Interviewer: How does an antibody grip a site where acidic and basic side chains crowd around exposed hydrophobic ones? The target is MmcQ/YjbR, a predicted DNA-binding protein from Flavobacterium: MDIEKIDKICKDLPHVEVEIKWKSDLVYMVARKMFCVIDLEAIPTSVAFKVSNEDFDEISTQINFKPAPYFAQHKWVTVINISEISTIELKKHIVKSYELVKAKLSKKVLRDFDQ

Here is the starting Fv, numbered sequentially along each chain: VH: QVQLQQSGAELVKPGASVKLSCKASGYDFTDYDMYWVKQRPGQGLEWIGEIDPESGITNFNEKFKSKATLTVDKSSSTAYMQLSSLTSEDSAVYYCTRSWGKGYWGQGTLVTVSA VL: DIQMTQSPASLSVSVGETVTITCRASENVVVVLAWYQQKQGKSPQLLVYATDSLGDGVPSRFSGSGSGTQYSLKINSLQSEDFGSYYCQHLRKIPHTFGGGTKLEIK

Predicted starting complex, target first:
């Protein structure tokens, strides 16, 4: 798995914006709410995303995963080395993160997306 | 509509300081980093540095670290750049620009350093 | 610092032609590249960010592509309003350096 594949996964989702924040983080958002963050300075390269409350304890303790720094209380996890995770597995996590974030948006915001 | 309104042209003597302003409107000022860019007459663009309006944290191109000081006033949605110890090399148009992604630019402020 | 080498430095072309401008980075900039247009006497304007994402209001005749160290801006069917200077910029790491620019002139 590499950054270019993650970028394609994120950009294939509807209404995604991308930004550089915090000096060197590539941040993917829907309605200004983050769902996927790539730490461009991490060695090895890492990626963080939101998981459900139900899945957090299981996912955050798997090999190559940890609770995301600063965001663990919001149920974010980090894949420590993106070269050690398959495209299929990471895509599932990213799409789920996007859906979790989108589900908390107001009805007005969601209606504007349909226009 | 997003607008970045910069302060008017400055004519200053060598050794002086100048403080340039960039007033933002049409968006949440703290949602995006503010970048500053230099363009000398007939020349390309140089990135000076950035400021996070929420935290006040700055990052600089090393070339400009001792030359420029970046600040914000959140209550007026205004970013500032102070240039110190001016020389003829500092004569340029200076732009503020909202961070990458939605890429809005101010109109520029011409600074002329004249002996 | 990552150096951005932009080519060509200038181009003389006619309305209706298709143009490609290239930008080569001294290091992998991993998608984190933008393109700007600057018309004479005006501030720069965002055209493309994150390699291939169009800025707001940018006509679809503009497109970006590339990966790694090699990136391109393509302008299909040039219009009279497209003449001016074009710059690439990476944001991979500090400083966020620009390319040297490409001046696009009427033939």
């Amino acid at each position: 798995m590499d950054i270019e594949k993650i970028d394609k996964i994120c950009k294939d989702l509807p209404h995604v914006e991308v930004e550089i924040k915090w000096k060197s983080d590539l941040v993917y958002m829907v309605a200004r709410k983050m769902f996927c963050v790539i730490d461009l300075e991490a060695i090895p390269t890492s990626v963080a995303f939101k998981v459900s409350n139900e899945d957090f304890d299981e996912i955050s303790t798997q090999i190559n995963f940890k609770p995301a720094p600063y965001f663990a209380q919001h149920k974010w996890v980090t894949v420590i080395n993106i070269s050690e995770i398959s495209t299929i597995e990471l895509k599932k996590h990213i799409v789920k993160s996007y859906e979790l974030v989108k589900a908390k948006l107001s009805k007005k915001v969601l209606r504007d997306f349909d226009q | 509509q997003v607008q970045l309104q910069q302060s008017g042209a400055e004519l200053v003597k060598p050794g002086a300081s100048v403080k340039l302003s960039c007033k933002a409107s049409g968006y949440d000022f703290t949602d995006y980093d503010m970048y500053w860019v230099k363009q000398r007459p007939g020349q390309g663009l140089e990135w000076i540095g950035e400021i996070d309006p929420e935290s006040g944290i700055t990052n600089f191109n090393e070339k400009f670290k001792s030359k420029a000081t970046l600040t914000v006033d959140k209550s007026s949605s205004t970013a500032y750049m102070q240039l110190s110890s001016l020389t003829s090399e500092d004569s340029a148009v200076y732009y503020c620009t909202r961070s990458w992604g939605k890429g809005y630019w101010g109109q520029g402020t011409l600074v002329t350093v004249s002996a | 610092d990552i150096q951005m080498t932009q080519s060509p430095a200038s181009l003389s072309v006619s309305v209706g032609e298709t143009v490609t401008i290239t930008c080569r980075a001294s290091e992998n900039v991993v998608v984190v590249l933008a393109w700007y247009q600057q018309k004479q006497g005006k501030s720069p304007q965002l055209l493309v960010y994150a390699t291939d994402s169009l800025g707001d209001g940018v006509p679809s005749r503009f497109s970006g592509s590339g990966s790694g160290t090699q990136y391109s801006l393509k302008i299909n069917s040039l219009q009279s309003e497209d003449f001016g200077s074009y710059y690439c910029q990476h944001l991979r790491k500090i400083p966020h350096t620009f390319g040297g620019g490409t001046k696009l002139e009427i033939k």

Designer: It has to suit the charges while covering the hydrophobic patches. All structures and binding effects here are predictions from models, not measurements.

Interviewer: What does heavy P53T/E54R do?

Designer: Computed binding goes up, making this the running best. Neither position touches the target steadily before or after, and heavy D31 loses a backbone hydrogen bond to target K21, so the contacts don't explain the gain.

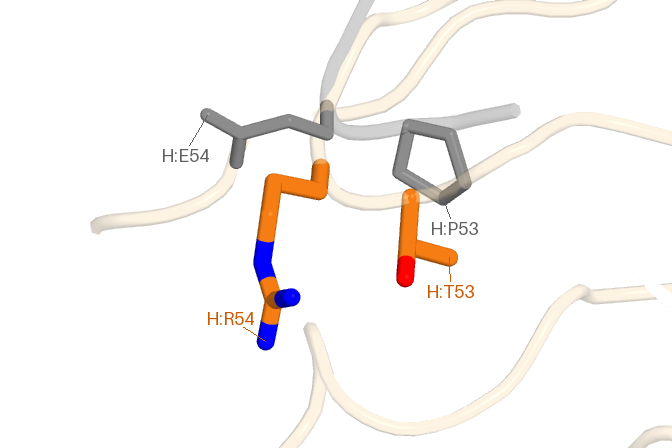
Heavy P53T/E54R, with old side chains gray and new ones orange; target residues, blue in other close-ups, are too distant to draw. In every panel, a dashed line is a polar contact in that particular model; the text goes by what most predictions agree on, which may be fewer bonds.

Interviewer: And heavy D33S with light S53A?

Designer: That design scores far below the running best. Heavy D33 loses its salt bridge to target K21, and light S53 its faint contact with target K11. The salt bridge seems the costlier loss, though neither mutation appears alone.

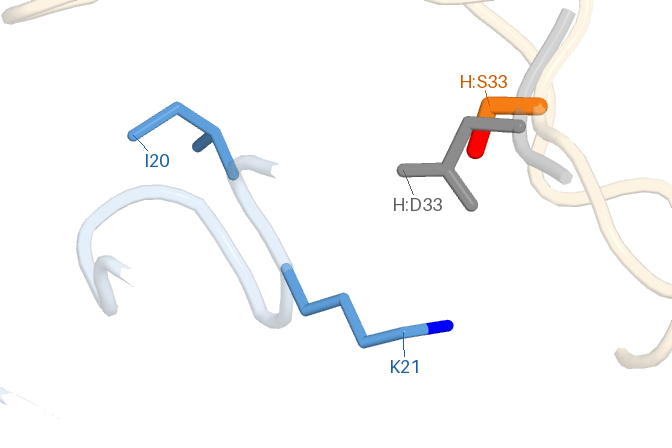
Heavy D33S beside target I20 and K21.

Interviewer: What about heavy D31Q/S99R?

Designer: The modelled interface deteriorates sharply. Heavy Q31 keeps the backbone hydrogen bond to target R32. Heavy S99 hydrogen-bonds to target E19, but arginine instead lies against target I20 and bonds to its backbone. It may be too long to pair with E19.

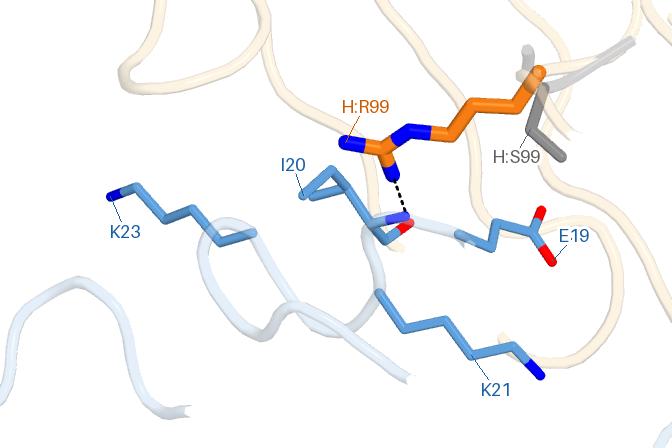
Heavy S99R with target E19, I20, K21 and K23.

Interviewer: Heavy Y32H with light V31N?

Designer: The pair is predicted to destabilize the complex severely. In the running best, heavy Y32 rests against target R32, and light V31 against target E4 and D7. The mutant has no reliable pose, so its contacts are unknown.

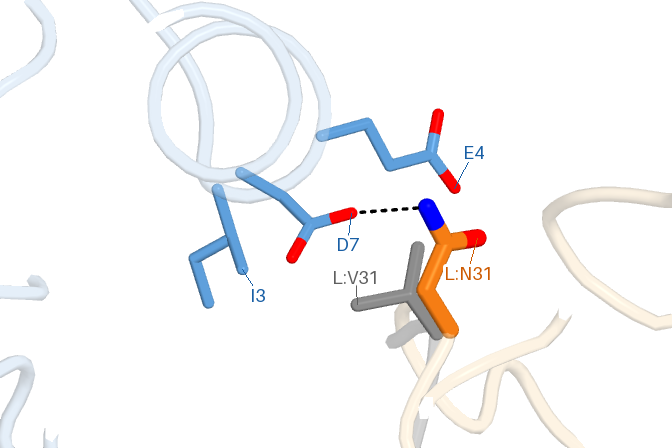
Light V31N near target I3, E4 and D7.

Interviewer: How does light A50V/R92L fare?

Designer: Computed binding goes down steeply, again with an uncertain pose. Light A50 normally makes a backbone hydrogen bond to target K11, where valine might crowd. Light R92 covers target L40 and hydrogen-bonds to its backbone, a bond leucine's side chain cannot make.

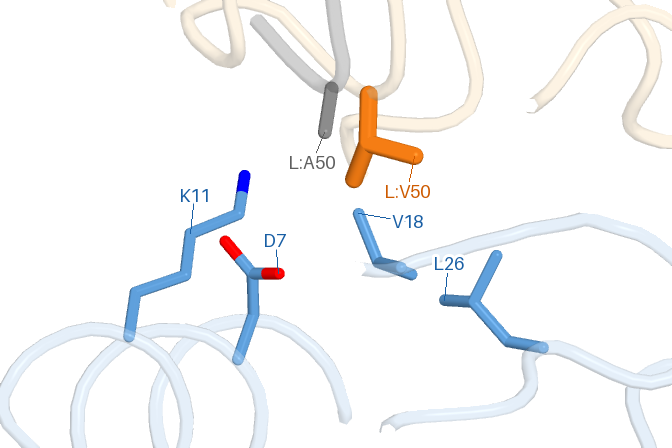
Light A50V among target D7, K11, V18 and L26.

Interviewer: Suppose heavy Y32F joins light R92I.

Designer: It scores far below the running best. Both mutations remove polar groups, from residues touching target R32 and L40 respectively, but without a trustworthy pose I can't apportion blame.

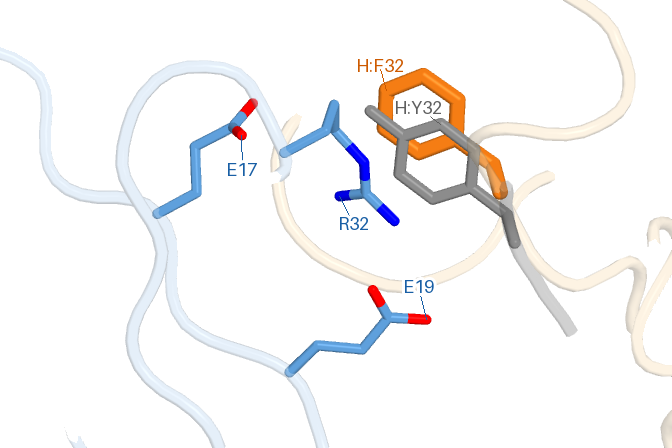
Heavy Y32F near target E17, E19 and R32.

Interviewer: What happens with light S53R/R92Y?

Designer: The modelled interface deteriorates greatly. Light R53 reaches target K11 and bonds to its backbone, though this brings positive charges together. Light Y92 still covers target L40 but lacks the hydrogen bond, and light L91 loses target I20. The new contact apparently cannot offset the rest.

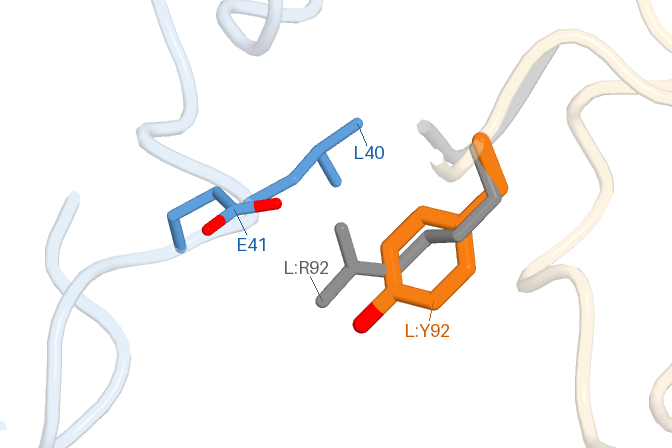
Light R92Y beside target L40 and E41.

Interviewer: And heavy E50I with light D52W?

Designer: Computed binding goes down a long way. Heavy E50 loses a marginal contact with target K23. Light W52 leans on target E4, removing aspartate's unfavorable closeness to target D7 but also its salt bridge to K11. Light A50 loses its bond to K11 too, which may outweigh new heavy-chain hydrogen bonds to target E17 and K23.

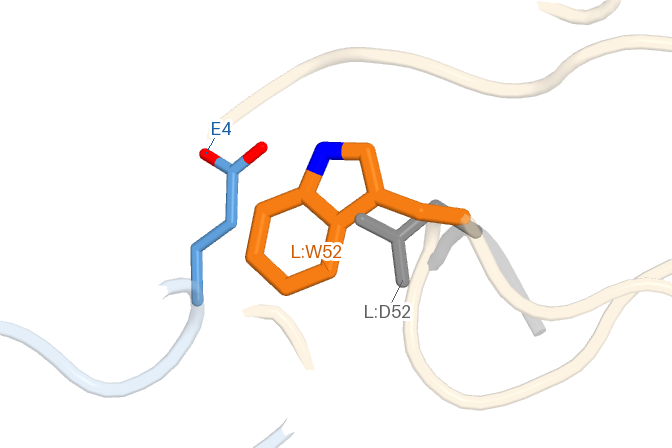
Light D52W near target E4, with the old binder laid onto the new pose.

Interviewer: What about heavy D31E with light H96R?

Designer: These are predicted to stabilize the complex, and both carry forward. The longer heavy E31 adds a salt bridge to target R32 and a backbone hydrogen bond to K21. Light R96 bonds to the backbone of target K23, where histidine has no steady contact. Either could supply the gain.

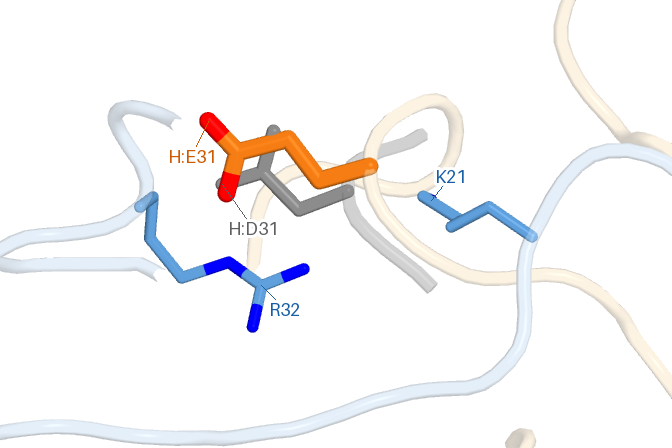
Heavy D31E with target K21 and R32.

Interviewer: Then light D52M/R96G?

Designer: This scores far below the new running best. Methionine only grazes target K11, and glycine forfeits the bond to target K23. Both light D52 replacements lose the salt bridge, suggesting it matters, though each comes with another mutation.

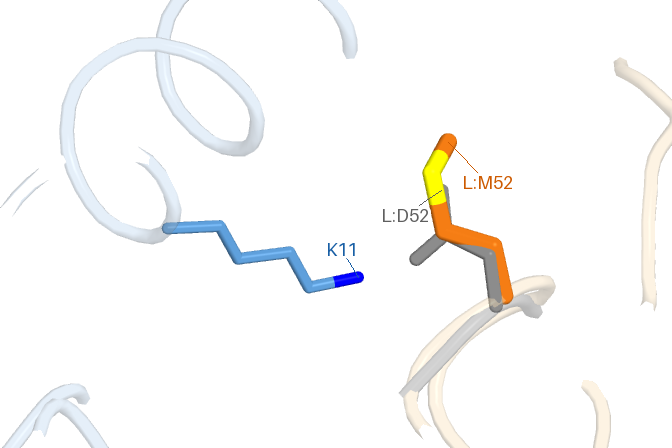
Light D52M beside target K11.

Interviewer: Heavy Y32I with light R92Q?

Designer: Computed binding holds about level, so the running best stays. Heavy I32 only brushes target E19, K21 and R32, and light Q92 hardly reaches target L40. Light V31 and V32 gain packing, perhaps compensating. Neither the tyrosine nor the arginine is indispensable here.

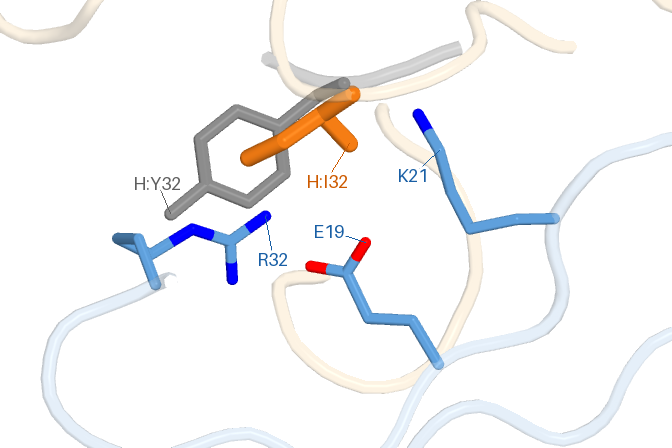
Heavy Y32I near target E19, K21 and R32.

Interviewer: What does light R92P/R96D do?

Designer: It is predicted to destabilize the complex greatly, leaving no dependable pose. The arginines that bond to the backbone of target L40 and K23 both go, and proline may also distort the loop.

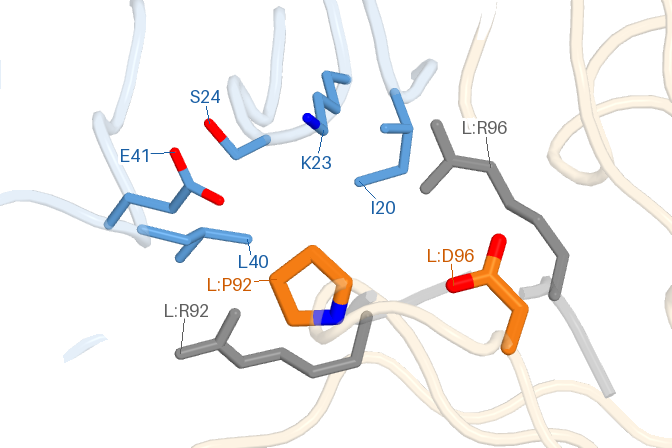
Light R92P/R96D with target I20, K23, S24, L40 and E41.

Interviewer: And heavy E31A/D52E?

Designer: It scores about even and isn't kept. Heavy A31 loses the salt bridge but retains backbone hydrogen bonds to target K21 and R32, while heavy E52 packs more closely against target W22. Either the bridge is worth little or that packing replaces it.

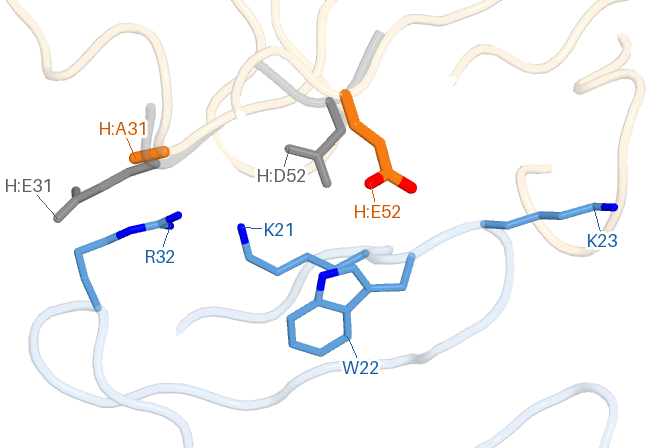
Heavy E31A/D52E with target K21, W22, K23 and R32.

Interviewer: How about heavy Y32F/N59D?

Designer: The modelled interface is essentially no better or worse, so neither carries forward. Phenylalanine preserves the packing against target E19 and R32, casting suspicion on light R92I in the earlier pairing. Heavy D59 adds a salt bridge to target K23 without evident benefit, perhaps because water competes.

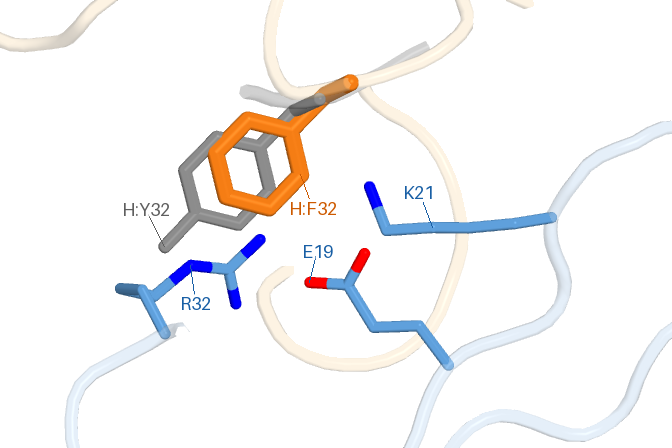
Heavy Y32F beside target E19, K21 and R32.

Interviewer: Heavy Y32D with light V30P?

Designer: The modelled interface improves, giving a new running best. Heavy D32 gives up the ring's packing and sits near the like-charged target E19, which hardly explains a gain. However, heavy G101 gains a backbone hydrogen bond to E19, light P30 extends its contact from target I3 to E4, and light V31 gains both. That snugger fit may be responsible.

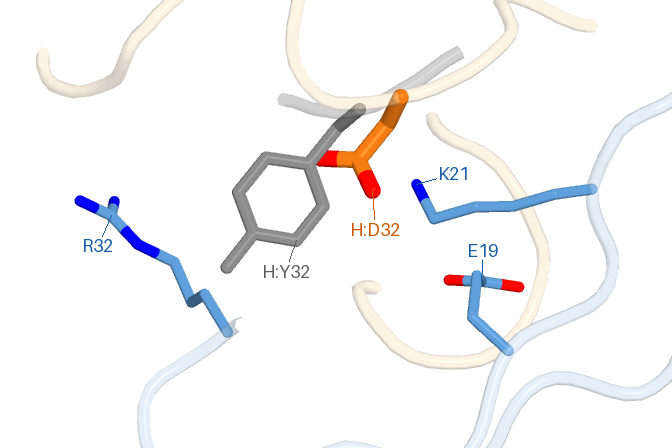
Heavy Y32D near target E19, K21 and R32.

Interviewer: Which design is best overall?

Designer: That one, carrying heavy D31E/Y32D/P53T/E54R and light V30P/H96R. It scores far above the start, with a confidently modelled interface: VH: QVQLQQSGAELVKPGASVKLSCKASGYDFTEDDMYWVKQRPGQGLEWIGEIDTRSGITNFNEKFKSKATLTVDKSSSTAYMQLSSLTSEDSAVYYCTRSWGKGYWGQGTLVTVSA VL: DIQMTQSPASLSVSVGETVTITCRASENVPVVLAWYQQKQGKSPQLLVYATDSLGDGVPSRFSGSGSGTQYSLKINSLQSEDFGSYYCQHLRKIPRTFGGGTKLEIK

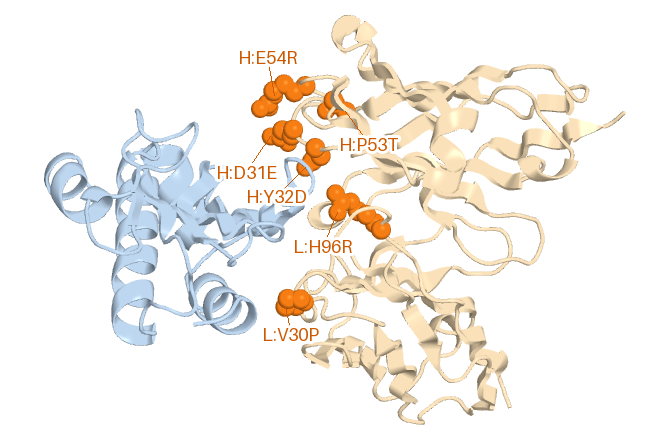
The final complex, with the target pale blue, the binder pale orange and side chains differing from the start as orange spheres.

Interviewer: So what does this target want?

Designer: The predictions favor a hydrophobic center, with heavy W100 and light V32 and L91 over target I20, and compact nonpolar residues at light 30 and 31 against target I3 and E4. Around it, they favor an acid at light 52 for target K11, a small hydrogen-bonding residue at heavy 99 for target E19, and arginines at light 92 and 96 to reach the target backbone. Heavy D33 also looks worth keeping, although its salt bridge isn't evident in the final model. Heavy 31 and 32 are more flexible.

They disfavor nonpolar or aromatic replacements at light 52 and 92, extra bulk at heavy 99 or light 50, and losing light R96. Since the mutations all come in pairs, these single-position preferences remain inferences.